Target, the ATP-dependent Clp protease adapter protein ClpS from Bacteroidales: MPTPKTKGGSALKEVIRISLDEPKMFHVILHNDDVTTMEFVVHLLTTVFRKSQPAAQEIMLTVHRKGCATVGTYTYDVAYTRKSKALNMAKNAGYPLKITMEEAN

Starting binder, a nanobody numbered sequentially along its chain: EVQLVESGGGLVQTGGSLRLSCTASGSISRFSVMGWYRQVPGTQYELVAGIILGVTKKYEDSVKGRFTISRDNAKNTLYLQMNSLKPEDTGMYYCAGARTLSRKPSWGQGTQVTVSS

The site on ClpS comprised strand residue His31, a loop from Asn32 to Thr37, loop residue Leu97, and helical residues in the stretches Met38 to Val42 and Gln57 to Arg65. It combined acidic side chains with hydrophobic ones such as Met38, Val41 and Leu61. All structures and binding effects were computed, and none was measured. Each step mutated the working design, the best binder up to that point, which at first had no reliably modelled position on the target.

Step 1 combined p.Leu53Ala in CDR2 with p.Ala98Val in CDR3, neither original residue having dependable contacts. With these mutations in place, predicted binding fell. The variant also lacked a credible pose, leaving the drop unexplained, and was discarded.

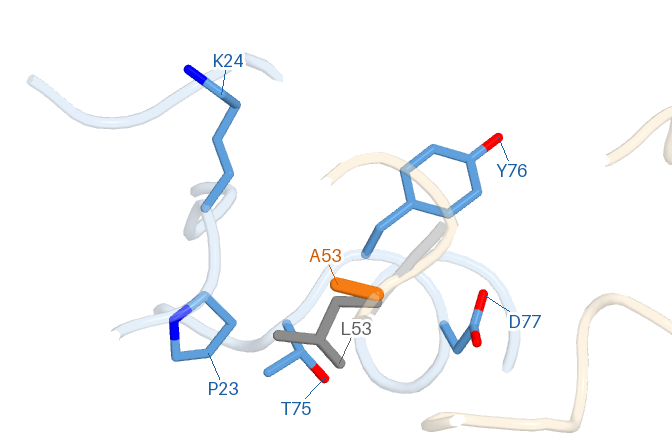
The p.Leu53Ala site near target Pro23, Lys24 and Tyr76, with the old binder laid onto the new pose, the old side chain gray, the new one orange and target residues blue. Throughout, dashed lines are the polar contacts of just the one model drawn; the description keeps to bonds found in a majority of the models.

Step 2 made p.Leu101Asp and p.Ser102Asn at two CDR3 positions with no established partners. Introducing the pair into the binder decreased its predicted affinity, and it was dropped. The placement stayed uncertain, though added negative charge may have suited the acidic site poorly.

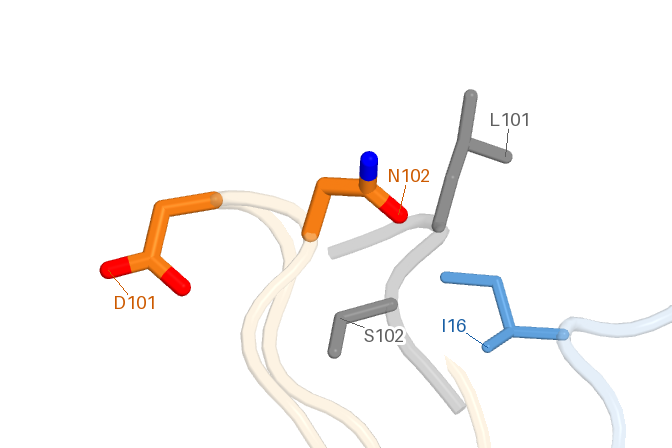
Mutations p.Leu101Asp and p.Ser102Asn near target Ile16, with the old binder laid onto the new pose.

Step 3 paired p.Val33Leu in CDR1 with p.Leu101Ile, again at residues with no assignable contacts. The computed binding outlook was strongly positive, and this became the working design. A clear pose emerged, with binder Leu33 against target Met38 and Leu61. Binder Ile101 nestled among target Asn32, Asp33, Thr36, Met38, Val41 and Val63, and formed a backbone-to-backbone hydrogen bond with Thr36. Leucine's longer reach and isoleucine's branching near the backbone may both have improved the fit, but their contributions were not separated.

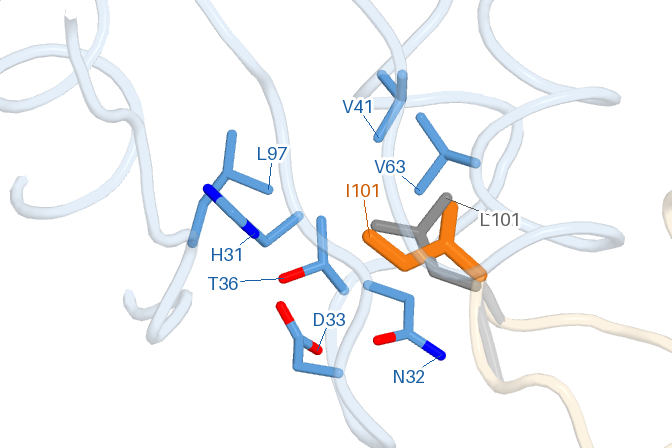
Mutation p.Leu101Ile among target Asn32, Asp33, Thr36, Val41 and Val63.

Step 4 tried p.Leu33Ala and p.Arg99Lys. Binder Leu33 had touched target Met38 and Leu61, while Arg99 had rested on target Thr37 and hydrogen-bonded to Met38 through the backbone. Next to the working design, the variant was predicted to bind worse, and it was set aside. Alanine kept target Met38 but lost Leu61, and lysine kept the backbone bond but lost Thr37. Either loss of packing could have accounted for the decline.

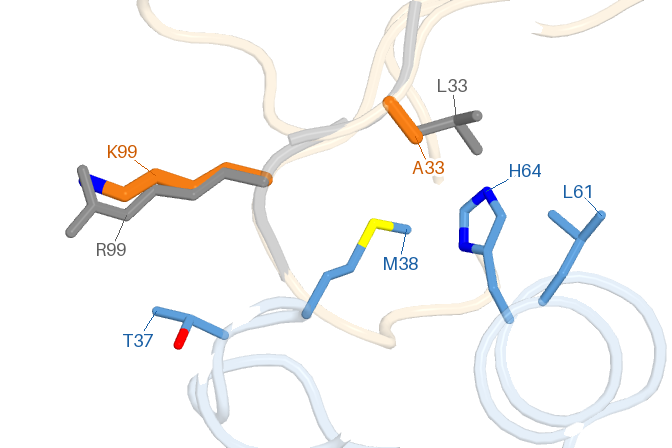
Mutations p.Arg99Lys and p.Leu33Ala beside target Thr37, Met38, Leu61 and His64.

Step 5 made p.Leu53Tyr alone, replacing a leucine that lay against target Glu39, Val42 and Gln57. With tyrosine in place, modelled binding fell sharply, so leucine stayed. The variant had no dependable pose, suggesting that a long, rigid ring fitted poorly between these helical residues.

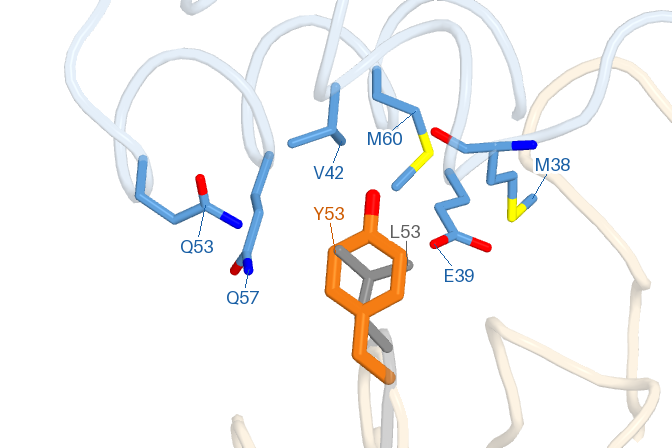
Mutation p.Leu53Tyr near target Glu39, Val42 and Gln57, with the variant laid onto the earlier pose.

Step 6 joined p.Arg99Tyr to p.Ser102Asp. Binder Arg99 had engaged target Thr37 and Met38. Ser102 had packed against target Asp34 and made hydrogen bonds with it, with the Asp33 backbone and with His64. Introducing both mutations greatly decreased predicted affinity, and neither was kept. The pose became unreliable. Repulsion between the new aspartate and target Asp33 and Asp34 was plausible, although the tyrosine could also have interfered.

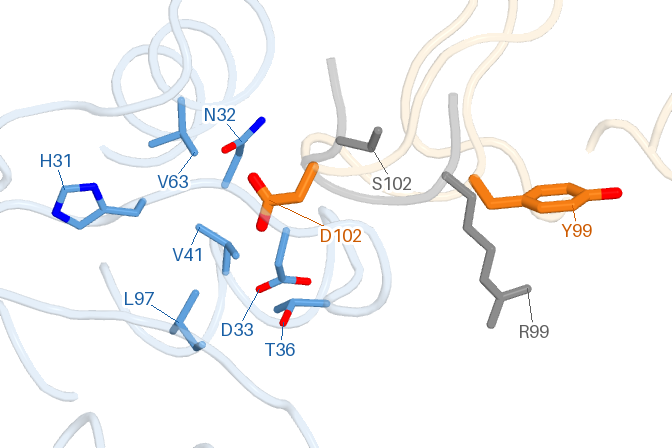
Mutations p.Ser102Asp and p.Arg99Tyr, with the variant laid onto the earlier pose near target Asn32, Asp33 and Thr36.

Step 7 brought in p.Thr100Asn and p.Ile101Leu. Binder Thr100 had lain along target Asp34, Val35 and Thr36, and Ile101 had filled the adjoining pocket by Val41 and Val63. The predicted binding outlook was strongly negative, and the pair was rejected. No trustworthy pose remained. Both mutations removed a beta-branched side chain, which may have helped hold CDR3 extended against the target loop.

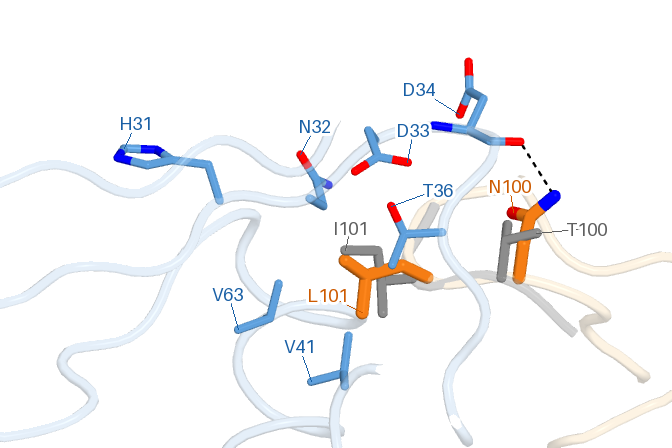
Mutations p.Ile101Leu and p.Thr100Asn by target Asp33, Asp34, Thr36 and Val41.

Step 8 tested p.Ile101Arg alone, changing the residue that packed on target Met38, Val41, Val63 and the neighbouring loop. Next to the working design, this variant was expected to bind far worse, and isoleucine was retained. The binder could no longer be placed with confidence. Despite the nearby acidic residues, the pocket probably could not accommodate a long, charged side chain.

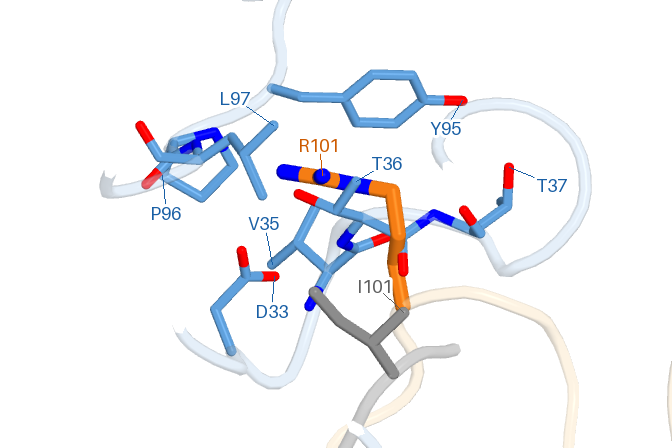
Mutation p.Ile101Arg near target Asp33, Thr36 and Leu97, with the variant laid onto the earlier pose.

Step 9 applied p.Thr100Lys and p.Ile101His to the two residues that had gripped the target's Asn32 to Thr36 loop and the pocket beside it. With these in place, computed binding fell steeply, and the working design stood. Again the pose was uncertain. A polar ring may have matched the pocket poorly, and lysine may have lacked threonine's compact fit.

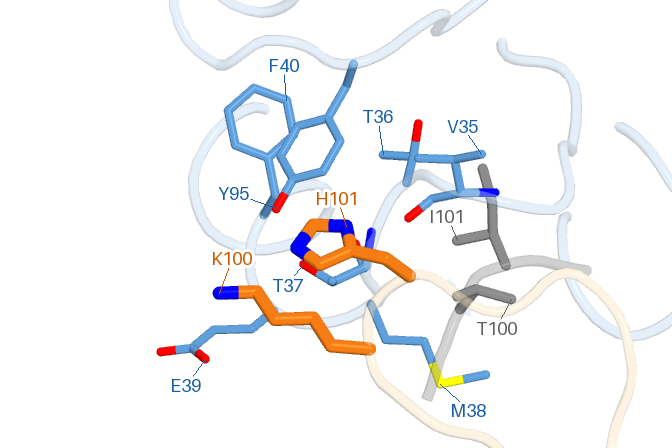
Mutations p.Ile101His and p.Thr100Lys near target Val35, Thr36 and Met38, with the variant laid onto the earlier pose.

Step 10 made p.Pro105Gly at a CDR3 residue with no persistent target contact. Introducing glycine into the binder increased its predicted affinity, and the mutation was carried forward. Glycine made no lasting contact either, and binder Arg103 lost its packing on target Gly67. The contacts did not explain the gain, though a freer backbone might have let CDR3 settle more easily.

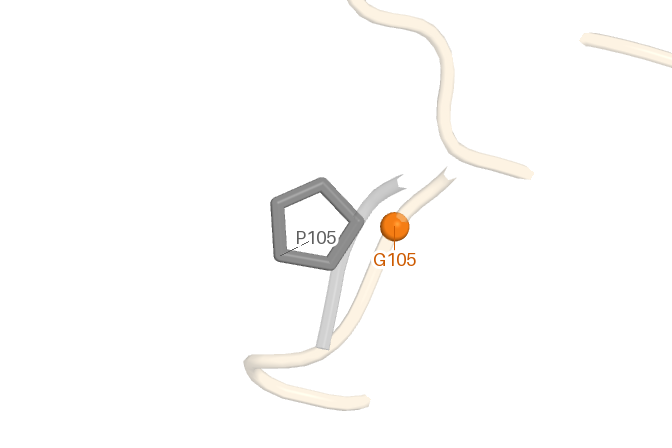
Mutation p.Pro105Gly, with no target residue close enough to be drawn.

Step 11 combined p.Lys57Leu in CDR2 with p.Ala98Leu. Binder Lys57 had had no regular partner, and Ala98 had only grazed target Met38 and His64. The modelled binding outlook was positive, and both entered the working design. Leu57 formed no steady contact, whereas Leu98 packed on target Met38. Target His64 gained hydrogen bonds with binder Tyr37 and the Ile101 backbone, plus packing from Arg103. Binder Leu33, Ile52 and Thr100 lost contact with target Leu61, Gln57 and Thr36, respectively. Better coverage of the methionine was a plausible benefit, though a role for Leu57 was not excluded.

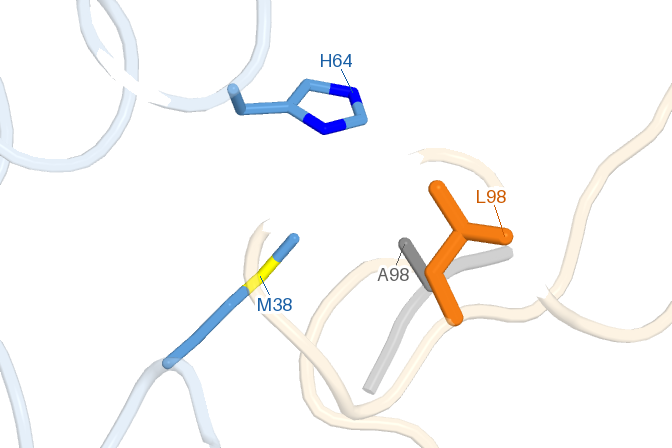
Mutation p.Ala98Leu next to target Met38 and His64.

Step 12 tried p.Ser32Ala in CDR1 with p.Leu53Phe. Binder Ser32 had touched target Met38 and hydrogen-bonded to Glu39, while Leu53 had packed on target Glu39, Val42 and Gln57. Next to the working design, the variant was predicted to bind much worse and was not adopted. Alanine kept only target Met38, and phenylalanine added Met38 and Met60 to leucine's partners. Some packing appeared in CDR3, but hydrogen bonds from binder Tyr37 to target His64 and from binder Thr56 to target Gln57 disappeared. Given the tyrosine result in step 5, the ring was the likelier cause, perhaps by shifting the binder.

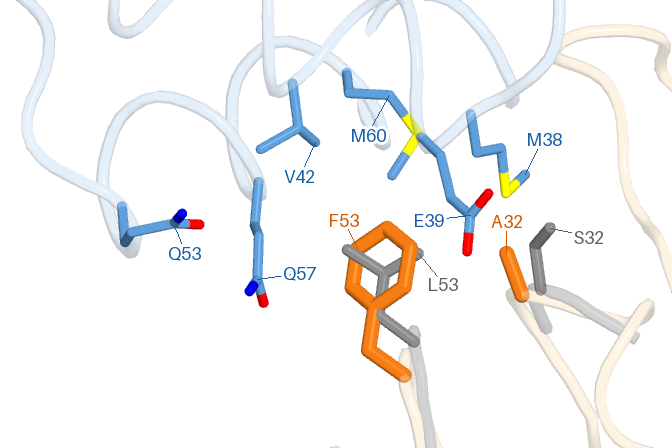
Mutations p.Leu53Phe and p.Ser32Ala against target Met38, Glu39, Val42, Gln57 and Met60.

Step 13 paired p.Leu53Asn with p.Ile101Leu, altering the residue by target Val42 and Gln57 and the one in the pocket by Thr36 and Val41. With both in place, predicted binding fell heavily, and they were discarded. No convincing pose was found. Asparagine gave up hydrophobic surface, and leucine at 101 once more accompanied an uncertain placement, hinting that shape mattered there as well as hydrophobicity.

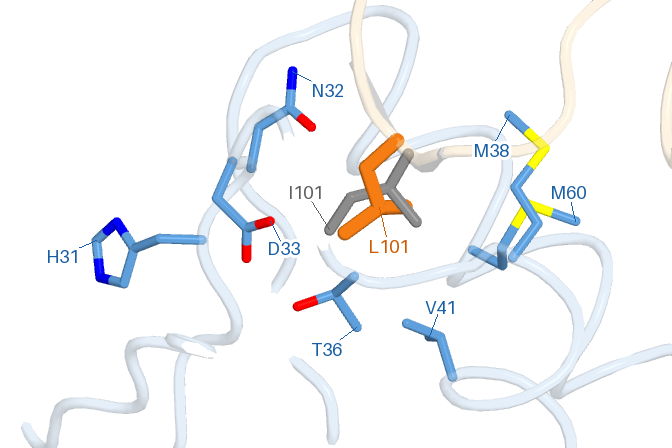
Mutation p.Ile101Leu amid target Asn32, Thr36, Met38 and Val41.

Step 14 made p.Ser32Thr and p.Ile101Tyr. Binder Ser32 had contacted target Met38 and Glu39, and Ile101 had occupied its pocket while its backbone bonded to target Thr36 and His64. Introducing the pair markedly decreased computed affinity, so it went no further. The binder lost its defined position. Tyrosine was probably too large for the pocket, although threonine's extra methyl group may have contributed.

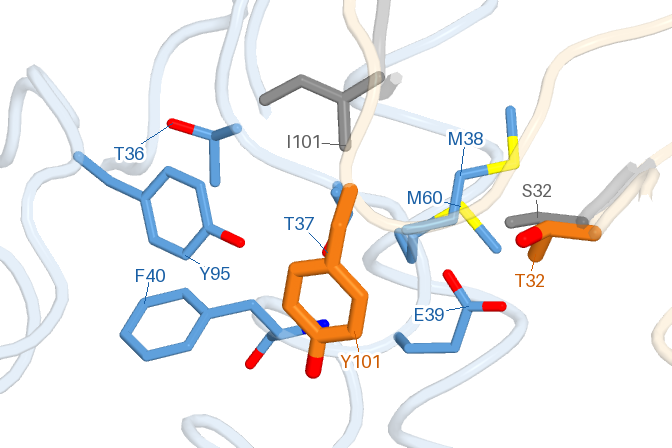
Mutations p.Ile101Tyr and p.Ser32Thr near target Thr36, Met38 and Glu39, with the variant laid onto the earlier pose.

Step 15 used p.Leu98Gly alone to remove a side chain that had packed on target Met38. The predicted binding outlook was negative, and leucine remained. Glycine held no stable contact, and new packing of binder Leu33 on target His64 and binder Leu47 on target Leu61 did not compensate. This supported the inference that nonpolar bulk at 98 helped by covering the methionine.

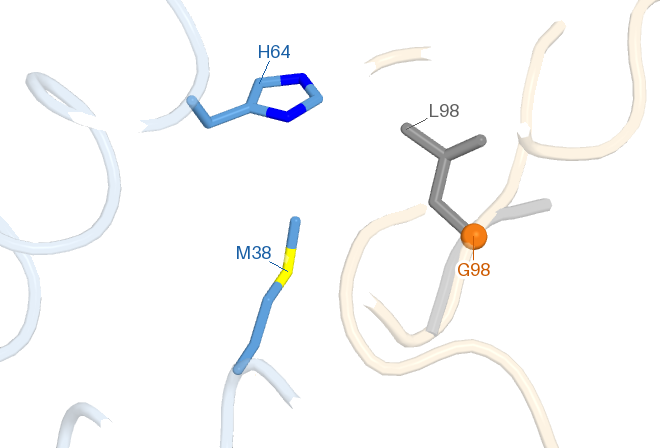
Mutation p.Leu98Gly facing target Met38 and His64.

Step 16 combined p.Ile52Leu with p.Ser102Gly. Binder Ile52 had rested on target Leu61, and Ser102 had engaged target Asp33, Asp34 and His64. Next to the working design, the variant was modelled as binding far worse and was dropped. Leu52 added target Gln57 and Met60, while Gly102 kept its backbone bonds but lost both packing and hydrogen bonding with target Asp34. Despite extra CDR3 packing, binder Ser32, Tyr37 and Thr56 also lost hydrogen bonds. The missing serine hydroxyl was a reasonable suspect, but the leucine could have shared responsibility.

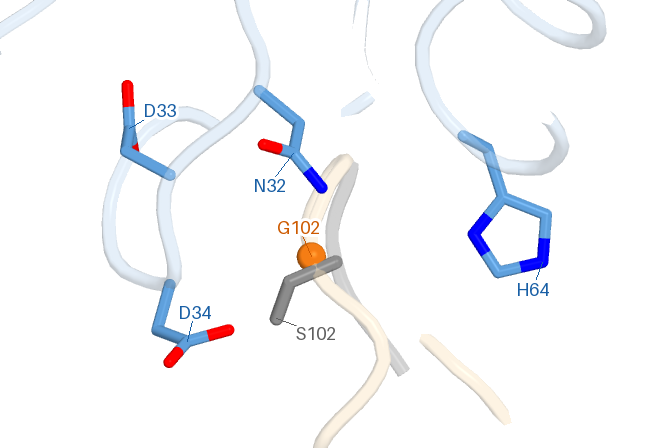
Mutation p.Ser102Gly beside target Asn32, Asp33, Asp34 and His64.

Step 17 joined p.Ser32Ala to p.Val55Gly in CDR2. Binder Ser32 had packed on target Met38 and hydrogen-bonded to Glu39, whereas Val55 had had no consistent contact. With these mutations in place, predicted binding rose, and both were carried forward. Ala32 kept only target Met38, and Gly55 had no steady partner. Binder Ile52 regained target Gln57, while the Ser102 backbone lost its bond to target His64. The contacts offered little explanation, though glycine may have eased the CDR2 turn. The bond to target Glu39 appeared dispensable, pointing further to phenylalanine as the problem in step 12.

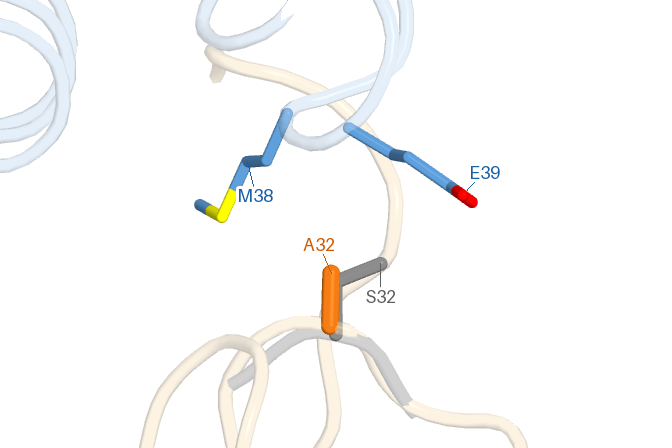
Mutation p.Ser32Ala next to target Met38 and Glu39.

Step 18 made p.Lys58Glu and p.Leu98Arg. Binder Lys58 had formed a salt bridge with target Glu58 and packed on Leu61, and binder Leu98 had covered target Met38. Introducing these mutations greatly decreased predicted affinity, and both were rejected. The pose was no longer dependable. One mutation presumably turned charge attraction into repulsion and the other set a charge against a hydrophobic residue, so either could have been responsible.

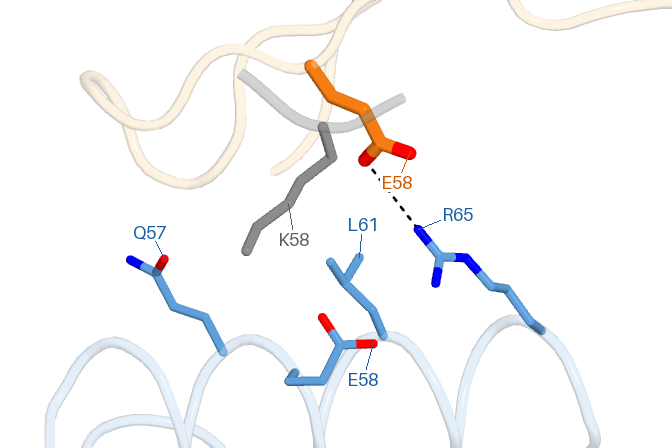
Mutation p.Lys58Glu near target Gln57, Glu58, Leu61 and Arg65.

The best design overall came from step 17, with a confidently modelled interface and far better predicted binding than the start. It carried p.Ser32Ala, p.Val33Leu, p.Val55Gly, p.Lys57Leu, p.Ala98Leu, p.Leu101Ile and p.Pro105Gly.

Its sequence: EVQLVESGGGLVQTGGSLRLSCTASGSISRFALMGWYRQVPGTQYELVAGIILGGTLKYEDSVKGRFTISRDNAKNTLYLQMNSLKPEDTGMYYCAGLRTISRKGSWGQGTQVTVSS

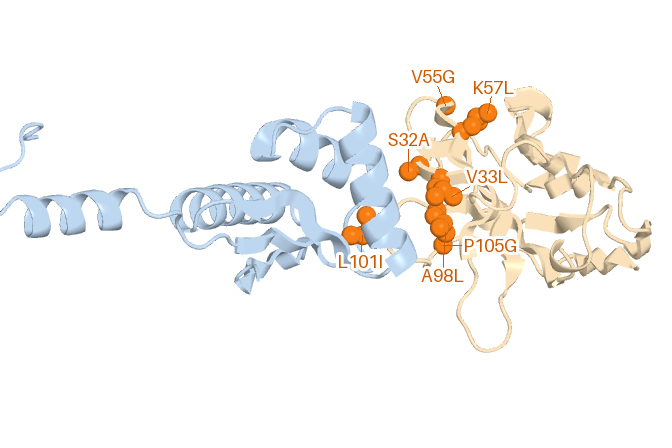
The whole final complex, with the target pale blue, the binder pale orange and side chains that differ from the start as orange spheres.

The predictions favored a CDR3 lying along the target loop, with backbone hydrogen bonds from binder Arg99, Ile101 and Ser102 to target Met38, Thr36 and Asp33, respectively. Isoleucine was preferred in the pocket at 101, flanked by compact Thr100 and by Ser102 bonding to target Asp34. Target Met38 was best surrounded by nonpolar side chains at binder positions 32, 33 and 98. In CDR2, the models favored Ile52 on target Gln57 and Leu61, a medium-sized aliphatic Leu53 by target Val42, and a positive Lys58 opposite target Glu58. Binder Tyr37 and Arg103 engaged target His64, and glycine at 105, and possibly 55, helped without steady contact.

The predictions argued against aromatic rings at binder position 53, arginine at 101 and glycine at 98. On the weaker evidence of paired mutations, they also disfavored other replacements of Ile101, a charge at 98, loss of the hydroxyl at 102, and acidic residues at 58 or 102, where they would face the target's own negative charges.